Q: The target is human receptor-type tyrosine-protein phosphatase beta, specifically a fibronectin type-III domain.

Target sequence: VPDKVQGVSVSNSARSDYLRVSWVHATGDFDHYEVTIKNKNNFIQTKSIPKSENECVFVQLVPGRLYSVTVTTKSGQYEANEQGNGRTIPEPVKDLTLRN

Starting nanobody, numbered sequentially like the target: DVQLVESGGGLVQPGGSLRLSCAASGRSLSTYVSGWFRQAPGKAREFVVAILPGGSKHDAVSLEGRFTISRDNAKNTVYLQINSLRPEDTAVYYCASFKQTSTTVILTEESFAYWGQGTLVTVSS

This is the structural model for those sequences.
């Protein structure tokens, strides 16, 4: 079983559609990372990240939405993970259609 | 092209379990993201669970881990194990897949290119 990463950090960089995820490299022998974000509306996006990297970005996200983040260390059939959370910046209302 | 055929649906009691199968033909699913969606009467189709070519599994947070996907590459078949069934699990369950061509995978309905016809699961007391 590989070691899990440490220090998962999630930042929106003051943007409404974007999250940056970073972590401290896992130690020991492993193949790569898999980074997954989810929201409560069953949205899931996942990225395969080489072991030489310790960050990735997610784009085209929903504004103002909380995402749970999991960074998984993969070694063959074995894995270990660590979690974090991040929220995108909300956007103001864009389309006001007047009645009358 | 890939053709998907679900089976295993039926009537079950609350608290029961059911295993659905999705047999694929045309192409091996070994390089495909495969998953299950469901559509309850009068509701939008929603994501349930998926398995990636590398074996990683992802499920919808709202389903509390009651749904488990597996894949048998030798039989070119994907399975859905449903445990602790509840009346709100009543739905048509669809198998779906798409070829993974990127290190980024988005598990939304729009990502999936191939769909089965669905199998009905009814949970009633």
């Amino acid at each position: 079983v590989p070691d899990k990463v440490q220090g998962v950090s999630v930042s929106n960089s003051a943007r409404s559609d974007y999250l940056r995820v970073s972590w401290v490299h896992a130690t020991g022998d492993f193949d790569h990372y898999e980074v997954t974000i989810k929201n409560k509306n069953n949205f899931i996006q996942t990225k395969s990240i080489p072991k030489s990297e310790n960050e990735c970005v997610f784009v085209q996200l929903v504004p103002g939405r909380l995402y749970s983040v999991t960074v998984t260390t993969k070694s063959g059939q074995y894995e270990a993970n660590e979690q974090g959370n991040g929220r995108t910046i909300p956007e103001p209302v864009k389309d006001l259609t007047l009645r009358n | 092209d890939v053709q998907l055929v679900e089976s295993g649906g039926g009537l079950v009691q609350p608290g029961g379990s059911l295993r659905l199968s999705c047999a694929a033909s045309g192409r091996s699913l070994s390089t495909y993201v495969s998953g299950w969606f469901r559509q309850a009467p009068g509701k939008a189709r929603e994501f349930v669970v998926a398995i990636l070519p590398g074996g990683s599994k992802h499920d919808a947070v709202s389903l509390e881990g009651r749904f488990t996907i597996s894949r048998d590459n030798a039989k070119n078949t994907v399975y859905l194990q449903i445990n602790s069934l509840r009346p709100e699990d009543t739905a048509v369950y669809y198998c779906a897949s798409f070829k993974q061509t990127s290190t980024t995978v988005i598990l939304t309905e729009e990502s999936f290119a191939y769909w089965g016809q669905g199998t009905l699961v009814t949970v009633s007391s």

A: All structures and effects here are computed predictions, with no experimental confirmation.

Q: In the binder's CDR2, S56 hydrogen-bonds to the target's E34 and K74. Would you expect S56->K to help engagement?

A: No, it should hinder engagement greatly. No reliable pose emerges. Lysine may be too long here, and it brings positive charge near the target's K74.

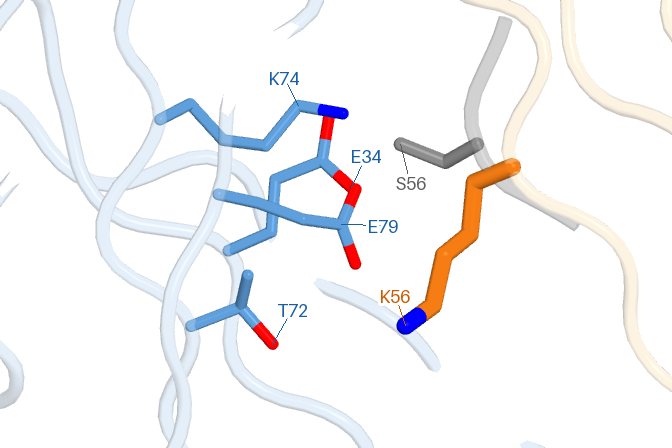
Binder S56->K near target E34 and K74, with the old side chain gray, the new one orange and target residues blue. Each close-up shows one of several predicted models, with close polar atoms joined by dashes; some don't hold up in repeat predictions, and the text doesn't count them.

Q: In CDR3, T104 rests against the target's Q45 and K47 and hydrogen-bonds to K47. Would you expect T104->I to destabilise the complex?

A: Yes, it is likely destabilised severely, with no dependable placement of the binder. Isoleucine lacks threonine's hydroxyl, which probably suits these polar neighbours.

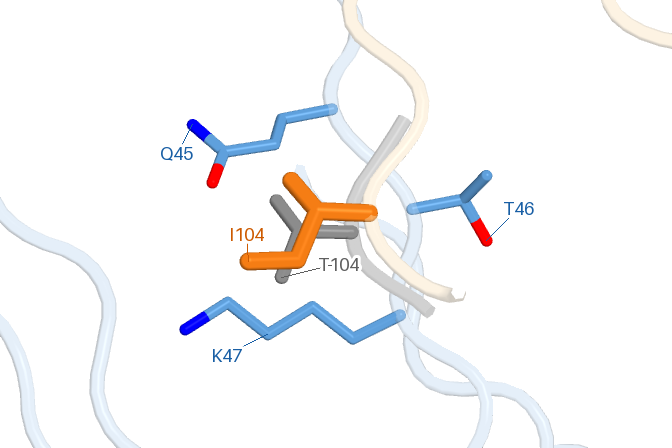
Binder T104->I beside target Q45 and K47.

Q: Does S56->Y, replacing the serine that bonds to target E34 and K74, strengthen the binder's hold?

A: No, predicted binding gets much weaker, and the pose is uncertain. Tyrosine keeps a hydroxyl, but its ring probably carries it too far out.

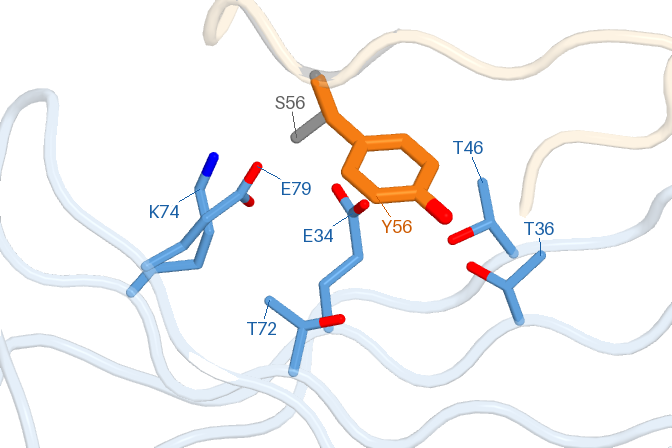
Binder S56->Y laid onto the earlier pose, near target E34 and K74.

Q: Is binding preserved when S56->R puts arginine between those same target residues?

A: No, it is predicted to fall, with no convincing pose. Arginine could pair with E34, but its bulk and its charge near K74 may outweigh that.

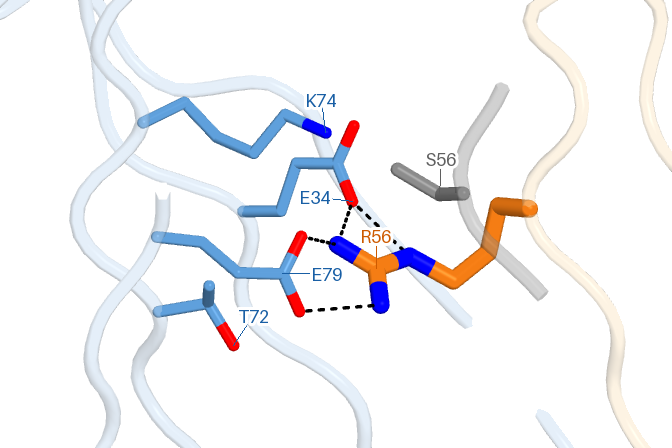
Binder S56->R near target E34 and K74.

Q: Does T104->V, at the threonine touching target Q45 and K47, strengthen binding?

A: No, modelled binding gets weaker, and the binder's position is unresolved. Valine nearly matches threonine's shape, which points to the lost hydroxyl as the cause.

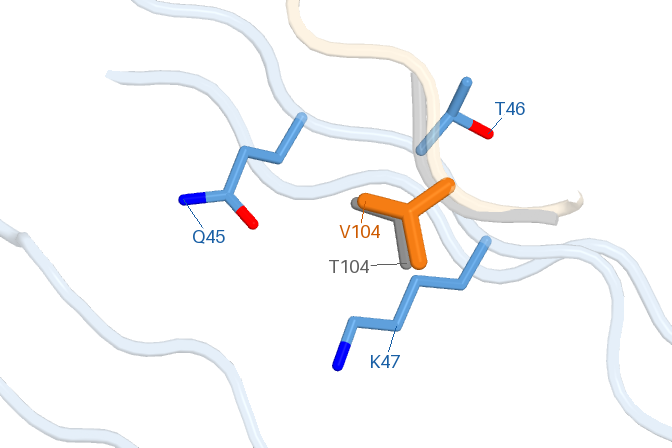
Binder T104->V beside target Q45 and K47.

Q: Would you expect T104->M, a flexible side chain at that Q45 and K47 contact, to help engagement?

A: No, it should hinder engagement badly. No trustworthy pose appears, and flexibility seemingly cannot replace a polar partner for the target's K47.

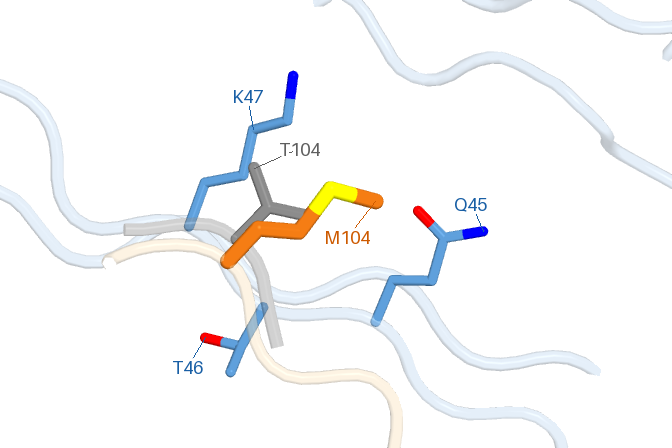
Binder T104->M beside target Q45 and K47.

Q: CDR2's L52 only grazes the target's E34 and T46, while T104 bonds to its K47. Would L52->Y with T104->W destabilise the complex?

A: Yes, it is likely destabilised severely, leaving no credible pose. Tryptophan fits the pattern of hydrophobic losses at 104, but the mutations' effects cannot be separated.

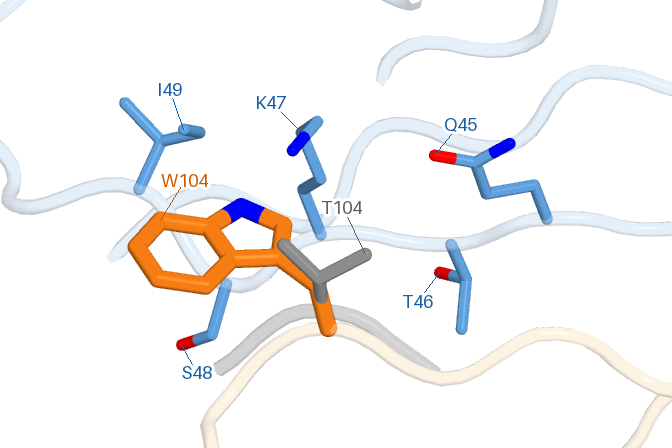
Binder T104->W laid onto the earlier pose, near target Q45, K47 and S48.

Q: CDR2's H58 lies against the target's T36 and I44. Does H58->Y strengthen the binder's hold?

A: No, predicted binding stays roughly where it was. Tyrosine keeps those contacts, leans on T46 and hydrogen-bonds to E34 and T46, while the binder's V61 loses contact with target K38. The changes may cancel, and the starting design remains the incumbent.

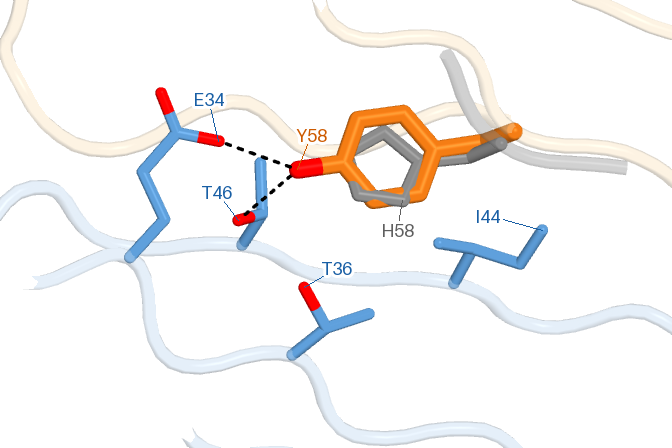
Binder H58->Y among target E34, T36, I44 and T46.

Q: CDR2's D59 makes a backbone hydrogen bond and a salt bridge with the target's K38. Is binding preserved with D59->N?

A: Preserved and improved, in the prediction, so this becomes the incumbent. The backbone bond stays and the salt bridge goes. That charge pair appears dispensable, though the contacts don't explain the gain.

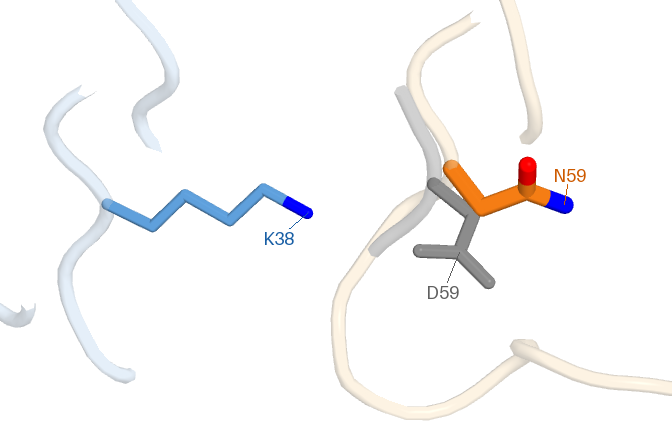
Binder D59->N beside target K38.

Q: With N59 in place, T104 still contacts target Q45 and K47. Does T104->V strengthen binding on this background?

A: No, predicted binding gets far weaker, again without a settled pose. Polarity at 104 seems to matter on both backgrounds.

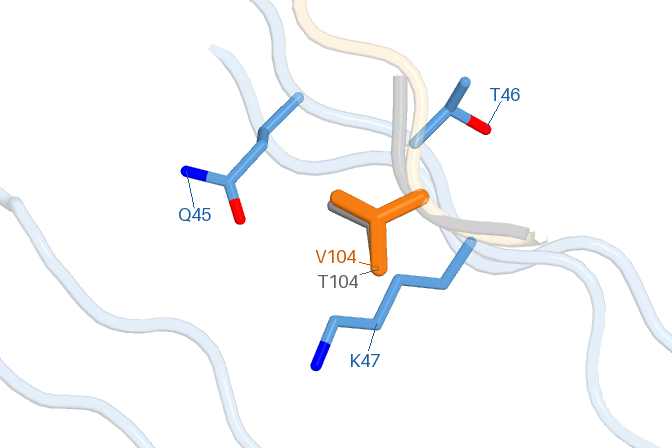
Binder T104->V in the N59 design, beside target Q45 and K47.

Q: CDR2's G55 has no consistent contact with the target. Would you expect G55->S to help engagement?

A: No, it should hinder engagement greatly, and the pose becomes unreliable. Contacts offer no explanation. Glycine may allow a backbone turn that positions the binder's S56.

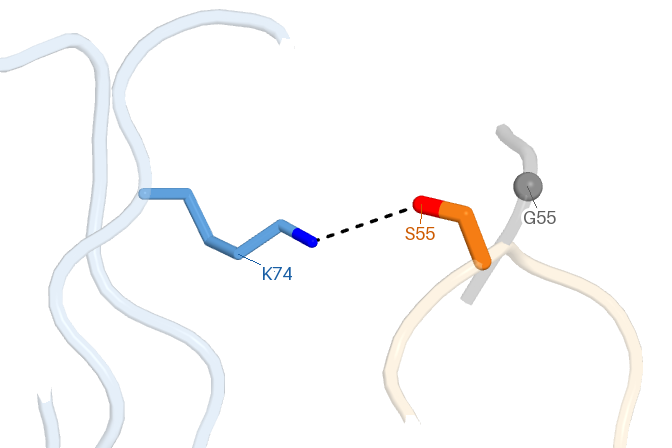
Binder G55->S near target K74.

Q: Would you expect T104->D, replacing the hydroxyl that bonds to target K47, to destabilise the complex?

A: No, the complex is likely stabilised, and this design becomes the incumbent. Aspartate lies against K47, forms a salt bridge with it and hydrogen-bonds to the target's Q45. It probably supplies the polar partner that the hydrophobic replacements lacked, with complementary charge besides.

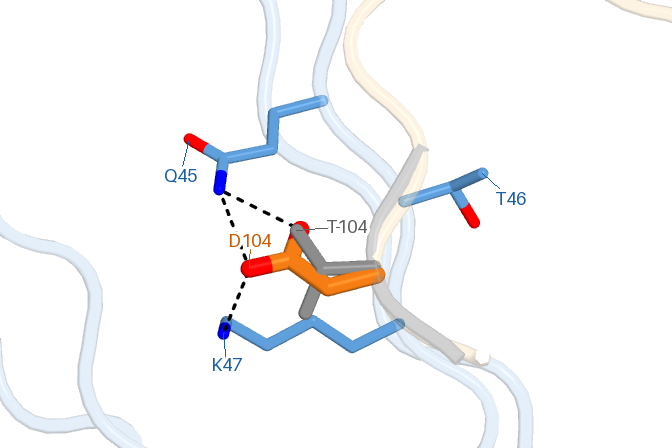
Binder T104->D beside target Q45 and K47.

Q: CDR3's L107 pairs backbone to backbone with the target's I44 and nestles against it. Does L107->F strengthen the binder's hold?

A: No, computed binding gets weaker. Phenylalanine keeps both interactions and reaches target T46, but the binder's H58 loses I44 and its framework A60 loses N42. The larger ring may push neighbouring parts of the interface apart.

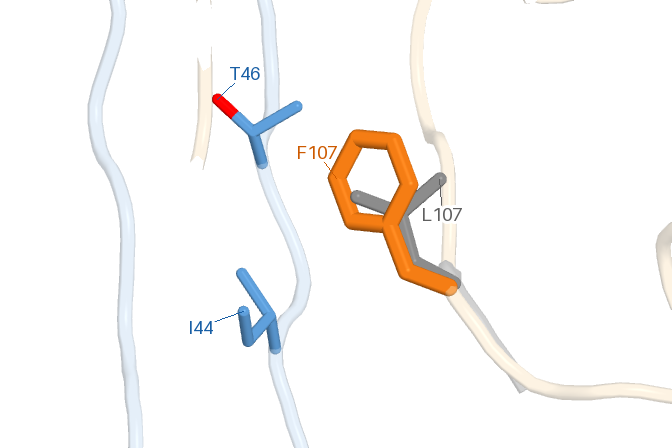
Binder L107->F against target I44 and T46.

Q: D104 engages target Q45 and K47, and L107 sits on I44. Is binding preserved with D104->L plus L107->Q?

A: No, it is predicted to drop sharply, with no reliable pose. The pair removes a salt bridge and puts a polar group against hydrophobic I44. Either could be responsible.

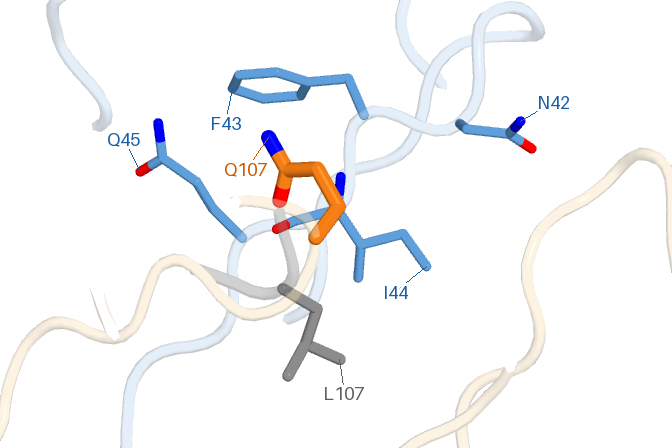
Binder L107->Q near target F43, I44 and Q45.

Q: N59 bonds through its backbone to target K38, and L107 pairs with I44. Does N59->Y with L107->V strengthen binding?

A: No, predicted binding gets weaker. Both backbone links survive, and valine still touches I44. The target's N42 loses the binder's A60 but gains contact with F47 and a bond to V61's backbone. Valine may cover I44 less well, though neither mutation is isolated.

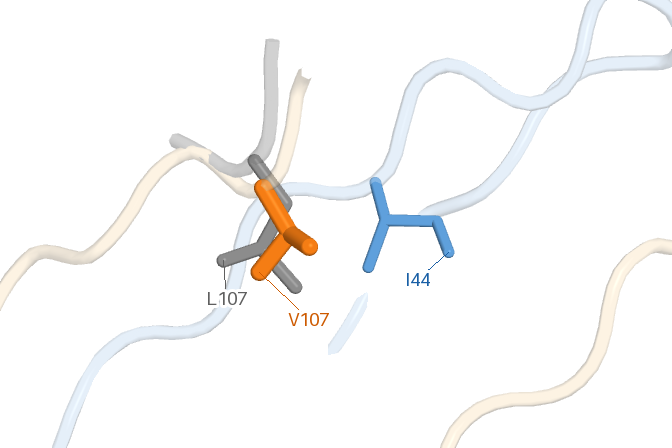
Binder L107->V against target I44.

Q: CDR3's T103 touches the target's S48 and pairs with its backbone, while N59 bonds to K38. Would you expect N59->W with T103->N to help engagement?

A: Yes, it should help, and both mutations enter the incumbent. W59 and N103 keep the same contacts as their predecessors, so the gain is unexplained and cannot be assigned to either. Bonds made through the backbone plausibly leave room for different side chains.

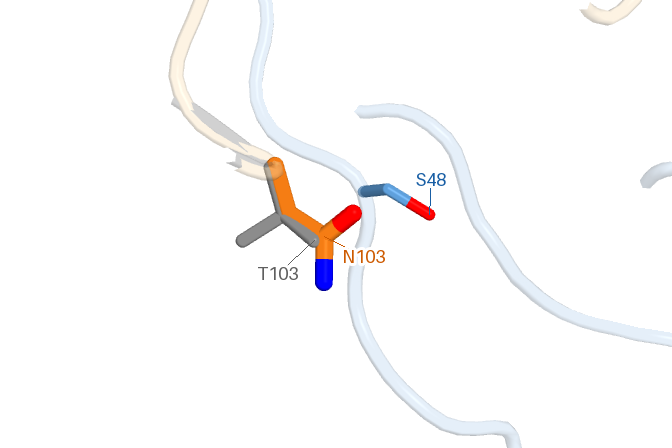
Binder T103->N beside target S48.

Q: CDR3's V105 rests on the target's T46 and hydrogen-bonds backbone to backbone with it. Would V105->P destabilise the complex?

A: Yes, it is likely destabilised severely, and no firm pose remains. Proline has no backbone NH and restricts the chain, probably disrupting CDR3's pairing with the target strand.

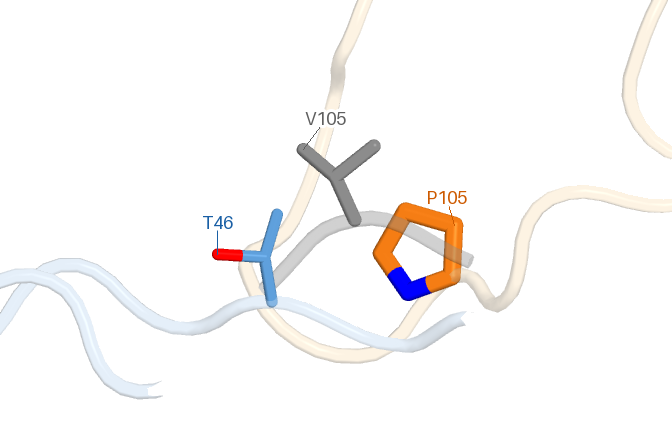
Binder V105->P laid onto the earlier pose, beside target T46.

Q: S56 still hydrogen-bonds to target E34 and K74. Does S56->A strengthen the binder's hold?

A: No, predicted binding gets much weaker. Alanine only brushes those residues. Together with the larger replacements, this suggests the site needs both a small side chain and its hydroxyl.

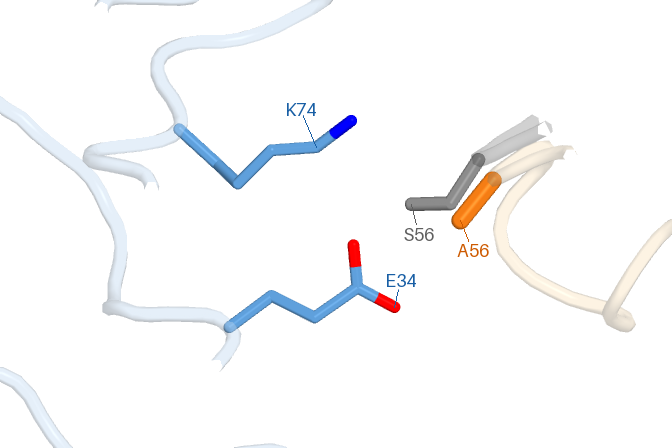
Binder S56->A near target E34 and K74.

Q: CDR3's I106 sits against the target's F43 and Q45. Is binding preserved with I106->L?

A: No, it is reduced in the model. Leucine touches the same residues, so the contacts don't show why. Isoleucine's branching near the backbone may better support an extended strand.

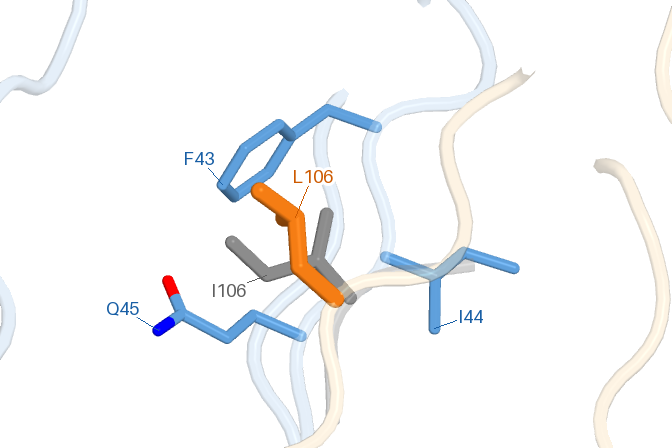
Binder I106->L beside target F43 and Q45.

Q: Which design comes out best overall?

A: The incumbent carrying D59->W, T103->N and T104->D relative to the start. It is predicted to bind far better than the starting nanobody, with a confidently modelled interface.

Its sequence is: DVQLVESGGGLVQPGGSLRLSCAASGRSLSTYVSGWFRQAPGKAREFVVAILPGGSKHWAVSLEGRFTISRDNAKNTVYLQINSLRPEDTAVYYCASFKQTSNDVILTEESFAYWGQGTLVTVSS

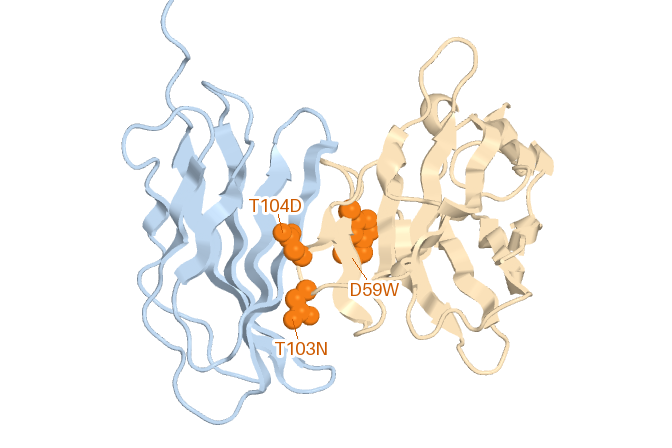
The final complex, with the target pale blue, the binder pale orange and side chains that differ from the start as orange spheres.

Q: What does this target want from a binder?

A: The predictions favor a CDR3 that runs alongside a target strand, with binder positions 103, 105 and 107 bonding to the backbones of S48, T46 and I44. Position 104 does best with aspartate, facing the target's Q45 and K47. Isoleucine is preferred at 106, against F43 and Q45, and leucine at 107, against I44, which the binder's F47 and H58 also cover.

In CDR2, they favor glycine at 55 and serine at 56, whose hydroxyl bonds to the target's E34 and K74. Position 58 accepts histidine or tyrosine. Position 59 keeps its backbone bond to K38 with varied side chains and needs no negative charge, while tryptophan there is supported only together with N103.

The changes to avoid are hydrophobic residues at 104, proline at 105, phenylalanine at 107, and anything that enlarges position 56 or removes its hydroxyl.